# Side-chain swaps in a minibinder against a MerR family transcriptional regulator

The target was a MerR family transcriptional regulator from Secundilactobacillus.

Target sequence: MNTEEHDAFATFSKKVNWHLGIGDVSAATGVSQSQLRYWEQKGYISSEKVNGQNRKYSYETLIRVFMINNYIQQGFTLGAAEKKAAAHRETMELLKRSMVDRFQGISKIDGYPAINLGFVDDQQTEILYLVVKEDRTDVKIVEQD

Starting binder sequence: MSDKEEYQFFLFMLALIALEKGNKKLAYKLLEEGAKAPSDEKKFSKHIAKVFKKHFKELLESQ

Structure prediction before any mutation:
Amino acid sequence: MNTEEHDAFATFSKKVNWHLGIGDVSAATGVSQSQLRYWEQKGYISSEKVNGQNRKYSYETLIRVFMINNYIQQGFTLGAAEKKAAAHRETMELLKRSMVDRFQGISKIDGYPAINLGFVDDQQTEILYLVVKEDRTDVKIVEQD
Amino acid sequence: MSDKEEYQFFLFMLALIALEKGNKKLAYKLLEEGAKAPSDEKKFSKHIAKVFKKHFKELLESQ
Repeated sequence: MNTEEHDAFATFSKKVNWHLGIGDVSAATGVSQSQLRYWEQKGYISSEKVNGQNRKYSYETLIRVFMINNYIQQGFTLGAAEKKAAAHRETMELLKRSMVDRFQGISKIDGYPAINLGFVDDQQTEILYLVVKEDRTDVKIVEQD
Repeated sequence: MSDKEEYQFFLFMLALIALEKGNKKLAYKLLEEGAKAPSDEKKFSKHIAKVFKKHFKELLESQ
């Protein structure tokens, strides 16, 4: 059992996940606001009120809305579409947990996107980057100034 | 983690979804969008909406 990792993950996810209004989700996905409210009523997606503001949706929820809508467009019922979309959630949660303490952003190195995975040494002098190219990913260690 | 770095993390997770579906080109494009992420939190929702509109069909297209 990994309660401390789950707690840290939940805290990180809430902080990062609660920034989108229903209009932003609707505009990005093409799913109407009334349908989004219905899906929330059914328990297929969730939101949270933040400090008396309108409901906010996580970026993870935005992904789920995309997936559900895509399966509906393929001809699945809403219930079946939700089950298919939910099948990816466990993998996404695992990936988020594995990277929560290492990921430091995305920058550019030599014109390529580079994933900053943080320091590799206790003195905090060298940063690990994954430089992502179209056909391969290179490892690069860059000294911090 | 800054707000920009947290937002970039979500773009990184979208790229991992693309890789899970076998679409390396889309994953690369999503990482490029991550590198271009705005620093102003107020712009994040507009940026992600543009990312989804630009890559909507490819992002979730599989099978």

All structures and changes in binding were computed predictions, and none was checked by experiment.

## Round 1: p.Met13Gln

In the presence of p.Met13Gln, predicted binding appeared essentially unaffected. The swap made a helix 1 side chain polar, but neither design could be placed reliably on the target, so contacts could not be compared. The starting design remained the baseline.

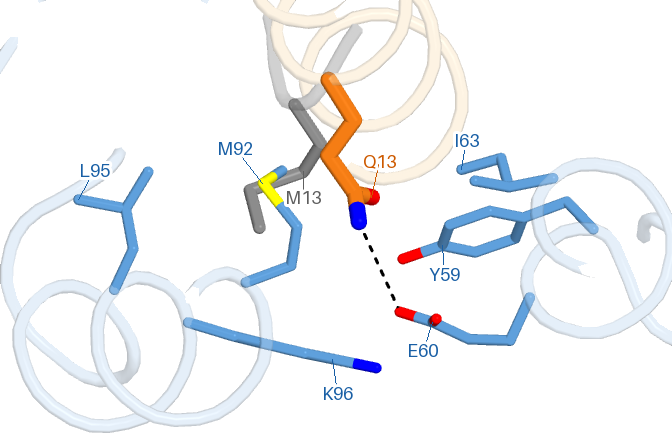
The p.Met13Gln site, with the old side chain in gray, the new one in orange and target residues, including Glu60, Ile63 and Met92, in blue. Only one of the repeated predictions is pictured each time, with dashes for its possible hydrogen bonds; only those that persist from model to model count as bonds in the text.

## Round 2: p.Met1Leu

The p.Met1Leu variant was predicted to be a weaker binder than the baseline. It placed a branched side chain in the N-terminal loop, but no dependable model of the complex was available to explain the decline. The swap was dropped.

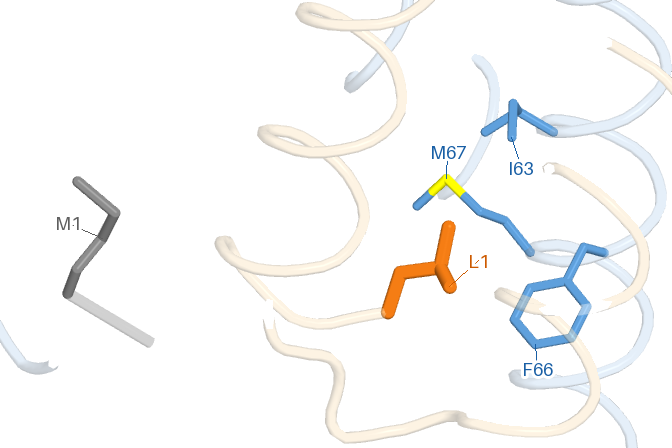
The p.Met1Leu site near target Ile63, Phe66 and Met67, with the old binder superposed on the new pose.

## Round 3: p.Met1Gln, p.Phe10Tyr and p.Glu20Ser

Relative to the baseline, p.Met1Gln, p.Phe10Tyr and p.Glu20Ser together lowered predicted affinity. The first residue became polar, while helix 1 gained a ring hydroxyl and lost a negative charge. The binding mode remained uncertain, no single swap could be blamed, and none was kept.

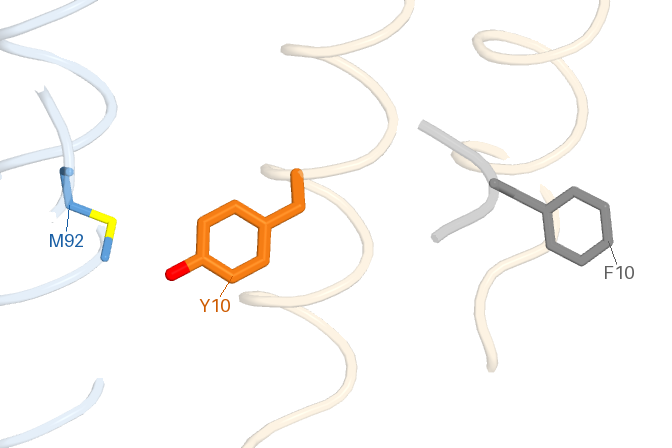
The p.Phe10Tyr site near target Met92, with the old binder superposed on the new pose.

## Round 4: p.Lys53Asp

Our model estimated that p.Lys53Asp did not appreciably change binding. This charge reversal in helix 3 left the binder's placement unresolved and was not retained.

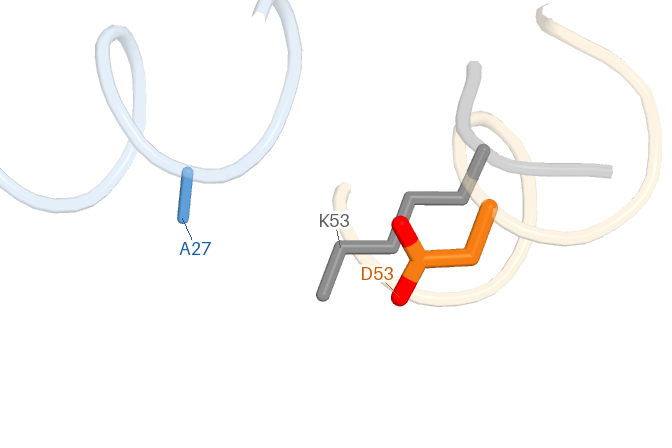
The p.Lys53Asp site beside target Ala27.

## Round 5: p.Phe10Ala

With p.Phe10Ala, predicted binding appeared enhanced. The binder now adopted a well-defined position, with Ala10 of helix 1 resting against target Tyr59. The phenyl ring had probably obstructed a close approach that a methyl group allowed, a reading compatible with the tyrosine-containing variant of round 3. This design became the baseline.

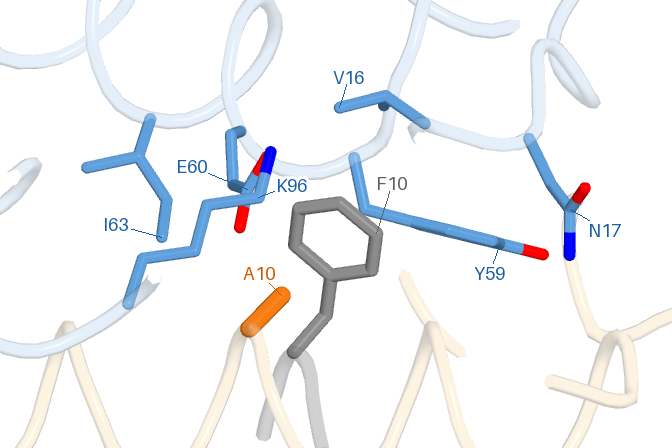
The p.Phe10Ala site with target Asn17, Tyr59, Glu60 and Ile63.

## Round 6: p.Ser45Ala

The p.Ser45Ala variant was modelled as a weaker binder than the baseline. In helix 3, Ser45 had lain against target Asp24, whereas alanine only grazed target Leu20 and Asp24. Binder Ile48 also lost target Leu62, although binder Phe52 gained target Ile63. The hydroxyl may have suited its acidic neighbour better, and serine was kept.

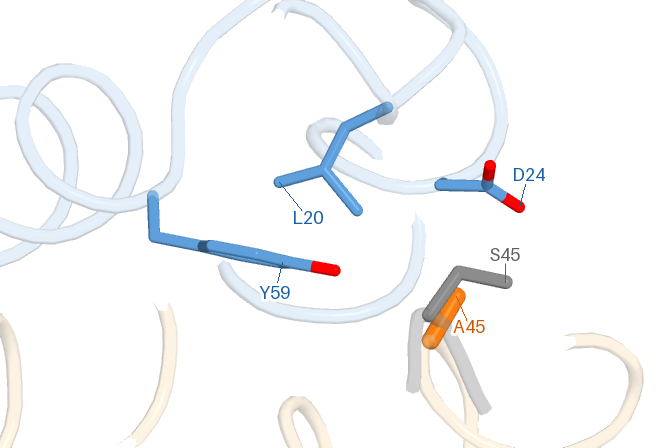
The p.Ser45Ala site with target Leu20, Asp24 and Tyr59.

## Round 7: p.Glu5Gln, p.Met13Gln and p.Phe56Arg

Compared with the baseline, p.Glu5Gln, p.Met13Gln and p.Phe56Arg jointly raised predicted affinity. In helix 1, Gln5 preserved the glutamate's packing against target Gln104 and added a hydrogen bond to its backbone. Met13 had touched target Glu60, Met92 and Lys96, whereas Gln13 hydrogen-bonded to target Glu60 and lay against Ile63. In helix 3, Phe56 had contacted target Phe66, whereas Arg56 hydrogen-bonded to the target backbone at Ala27 and Ala28 and met Thr29 and Gly30.

Elsewhere, binder Lys21 gained a hydrogen bond to target Asn70, while binder Tyr7 and Ala10 lost contact with target Tyr59. The new hydrogen bonds plausibly drove the gain, but no swap could be credited individually, and p.Met13Gln alone had been neutral in the starting design. All three entered the baseline.

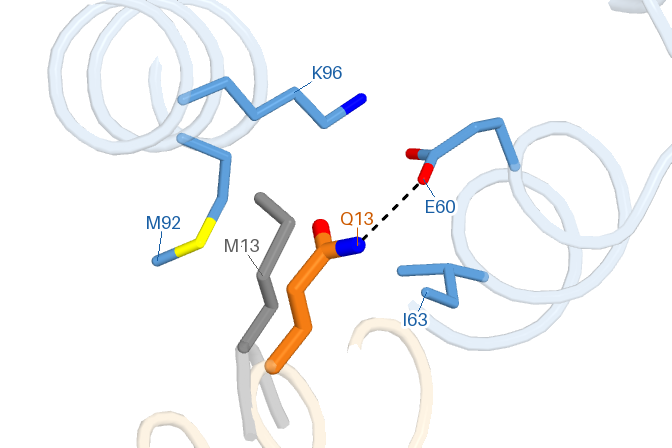
The p.Met13Gln site with target Glu60, Ile63, Met92 and Lys96.

## Round 8: p.Leu59Phe

Our model estimated that p.Leu59Phe boosted binding. Both side chains at this helix 3 position contacted target Phe66, but an aromatic ring may have offered it a broader surface. Binder Gln5 added a hydrogen bond to target Gln104, and binder Tyr7 and Ala10 regained target Tyr59. Binder Asp3 and Ile17 lost target Tyr59 and Phe66, respectively. The swap was carried forward.

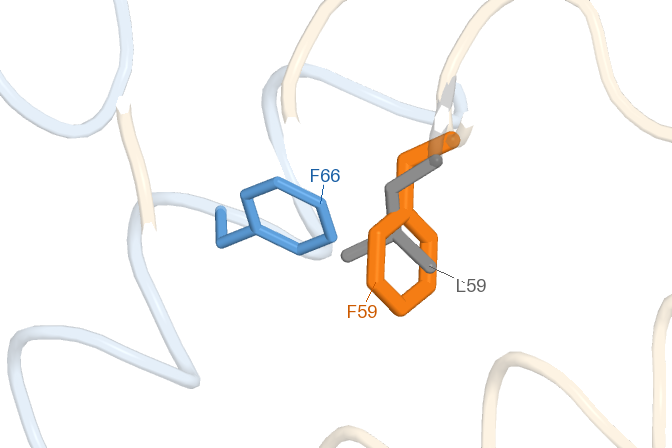
The p.Leu59Phe site beside target Phe66.

## Round 9: p.Gln8Met, p.Glu20Thr and p.Phe52Ile

In the presence of p.Gln8Met, p.Glu20Thr and p.Phe52Ile, predicted binding appeared greatly diminished. In helix 1, Met8 still lay against target Phe103, Gly105 and Ile106 but lacked the glutamine's hydrogen bond to the Ile106 backbone. Glu20 had hydrogen-bonded to target His88, whereas the shorter threonine found no lasting partner. In helix 3, Ile52 retained the phenylalanine's contacts with target Ala28, Leu62 and Phe66.

The bond from binder Gln13 to target Glu60 also disappeared. Lost hydrogen bonds were a likely cause, although the swaps' effects could not be separated. All three were discarded.

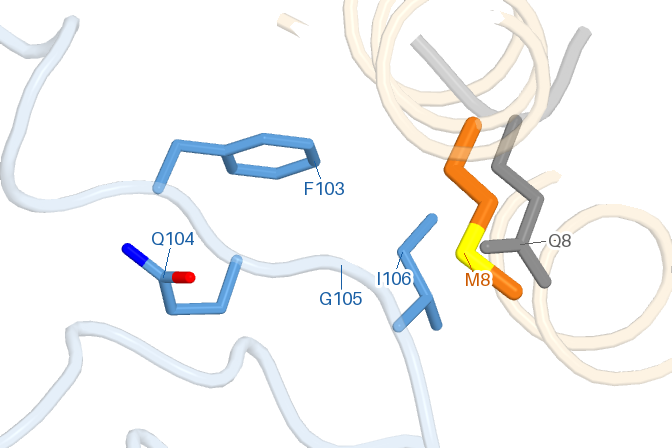
The p.Gln8Met site with target Phe103, Gln104, Gly105 and Ile106.

## Round 10: p.Glu6Phe

The p.Glu6Phe variant was predicted to be a much weaker binder than the baseline. Glu6 of helix 1 had hydrogen-bonded to target Asn17 and touched target Tyr59, whereas phenylalanine contacted target Phe12 instead. Binder Gln5 and Gln13 also lost hydrogen bonds to target Gln104 and Glu60, suggesting that the bulky ring disturbed the seating of the helix. Glutamate stayed.

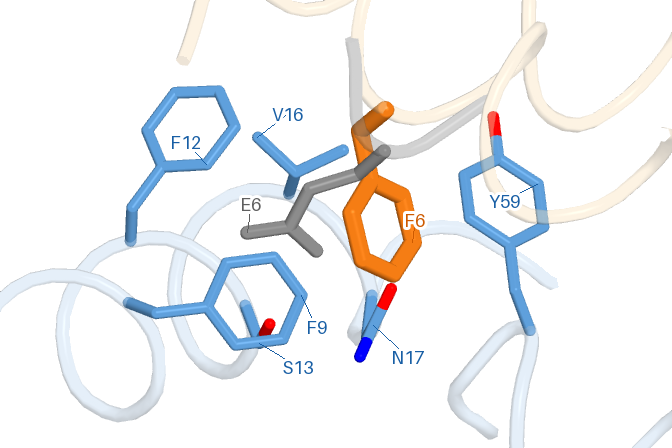
The p.Glu6Phe site with target Phe12, Asn17 and Tyr59.

## Round 11: p.Ile17Tyr

The p.Ile17Tyr swap kept predicted affinity near baseline. In helix 1, tyrosine preserved the isoleucine's contacts with target Met67 and His88, reached target Phe66 and hydrogen-bonded to target Asn70. Binder Asp3 also engaged target Trp18. Why these additions brought no benefit was unclear, and the swap was not adopted.

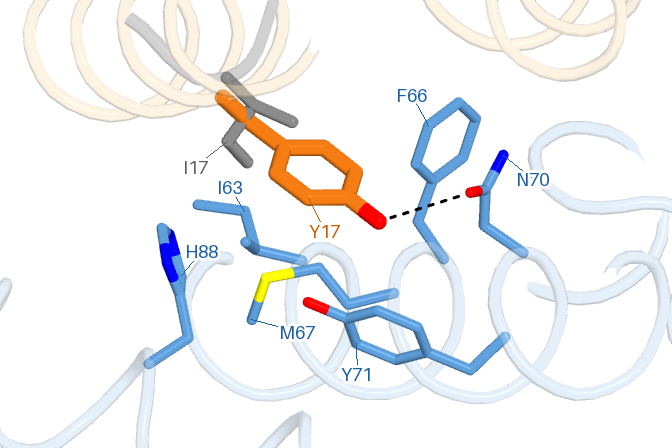
The p.Ile17Tyr site with target Phe66, Met67, Asn70 and His88.

## Round 12: p.Gln8Ile

Our model estimated that p.Gln8Ile sharply diminished binding. Isoleucine maintained neither the packing against target Phe103, Gly105 and Ile106 nor the backbone hydrogen bond. Nearby, binder Met1 lost target Phe103, and binder Gln5 lost its hydrogen bonds to target Gln104. A shorter, branched, nonpolar side chain apparently could not hold helix 1 against this target strand. Gln8 was retained.

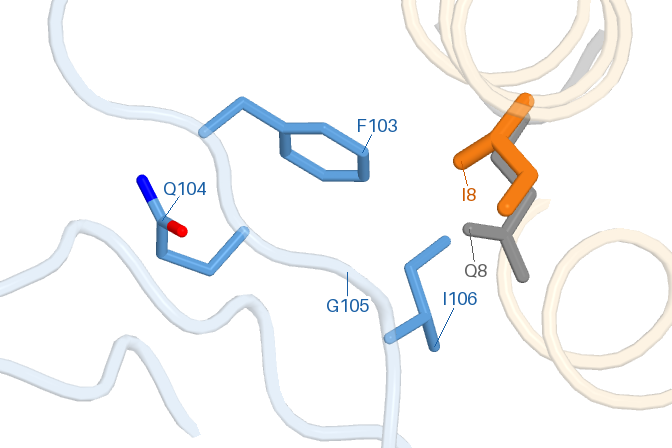
The p.Gln8Ile site with target Phe103, Gln104, Gly105 and Ile106.

## Round 13: p.Met1Phe

With p.Met1Phe, predicted binding appeared severely diminished. Met1 had rested against target Phe103, whereas the variant could no longer be positioned reliably. Together with rounds 2 and 3, this hinted at a preference for a flexible nonpolar side chain, though no mechanism could be established. The baseline was unchanged.

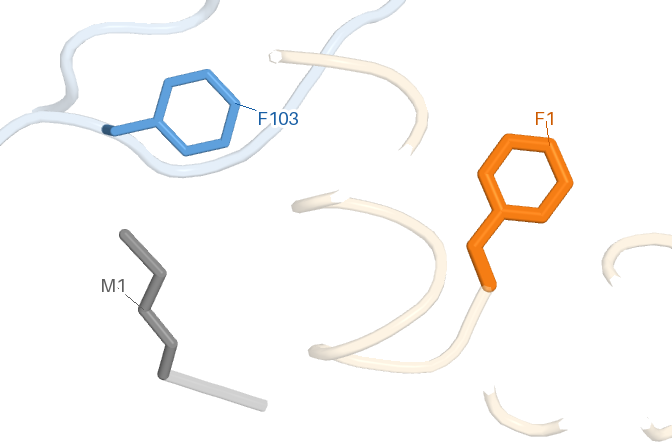
The p.Met1Phe site near target Phe103, with the variant superposed on the earlier design's pose.

## Round 14: p.Ile17Tyr, p.Ala35Val and p.Ala49Val

The variant carrying p.Ile17Tyr, p.Ala35Val and p.Ala49Val was essentially no different from the baseline in predicted binding. Tyr17 again hydrogen-bonded to target Asn70. In helix 2, Val35 kept target Ser107 but exchanged target Ile106 for Lys108 and Pro113. In helix 3, Val49 extended the alanine's contact with target Asp24 to Ala27 and Ala28.

However, binder Lys21 lost its hydrogen bond to target Asn70, and binder Lys46 lost its salt bridge with target Asp24. These losses may have offset the added packing, and the swaps were set aside.

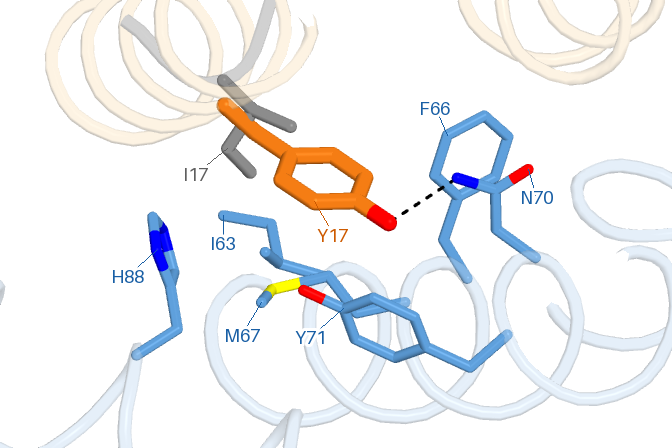
The p.Ile17Tyr site with target Phe66, Met67, Asn70, Tyr71 and His88.

## Round 15: p.Leu31Phe

Against the baseline, p.Leu31Phe greatly lowered predicted affinity. Leu31 of helix 2 had nestled against target Pro113 and Val132, but the variant had no well-defined binding mode. The ring may have been too large for that site or for the binder's own fold. Leucine was kept.

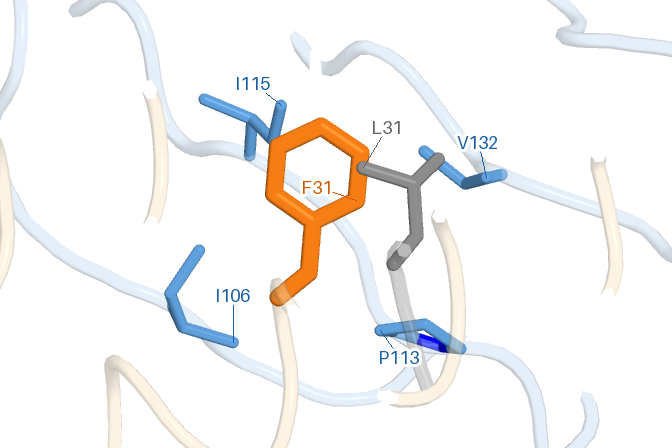
The p.Leu31Phe site with target Ile106, Pro113, Ile115 and Val132.

## Round 16: p.Gln8Glu

Our model estimated that p.Gln8Glu diminished binding. Glutamate retained the packing against target Phe103, Gly105 and Ile106 but lost the backbone hydrogen bond. Binder Gln5 and Ala35 also lost contacts with target Gln104 and Ile106, respectively. Glutamate resembles glutamine in shape but, like methionine and isoleucine, lacks its hydrogen-bond donor, suggesting that the amide mattered. The swap was rejected.

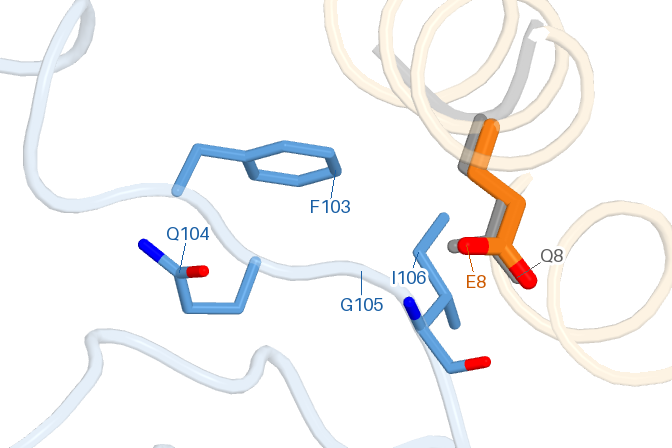
The p.Gln8Glu site with target Phe103, Gln104, Gly105 and Ile106.

## Final design: p.Glu5Gln, p.Phe10Ala, p.Met13Gln, p.Phe56Arg and p.Leu59Phe

The round 8 design was the best overall and was predicted to bind far better than the starting binder.

Final binder sequence: MSDKQEYQFALFQLALIALEKGNKKLAYKLLEEGAKAPSDEKKFSKHIAKVFKKHRKEFLESQ

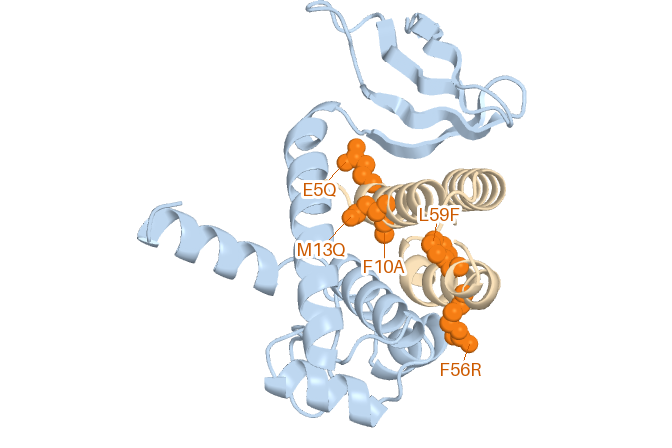
The final complex, with the target in pale blue, the binder in pale orange and side chains that differ from the start as orange spheres.

## What the predictions favored

In helix 1, the predictions favored a small residue at binder position 10, facing target Tyr59, surrounded by polar side chains with specific partners. Gln8, bonded to the target Ile106 backbone, had the best support, followed by Glu6 at target Asn17. Gln5 and Gln13, paired with target Gln104 and Glu60, helped in combination with Arg56 of helix 3. Elsewhere, the predictions favored an aromatic binder residue 59 against target Phe66, serine at 45, leucine at 31 against target Pro113 and Val132, and methionine at 1 against target Phe103.

They disfavored phenylalanine at binder positions 1, 6, 10 and 31, and every tested replacement of Gln8. Larger side chains at binder positions 17, 35 and 49 touched more of the target without improving predicted binding, suggesting that fit and hydrogen bonding counted for more than added bulk.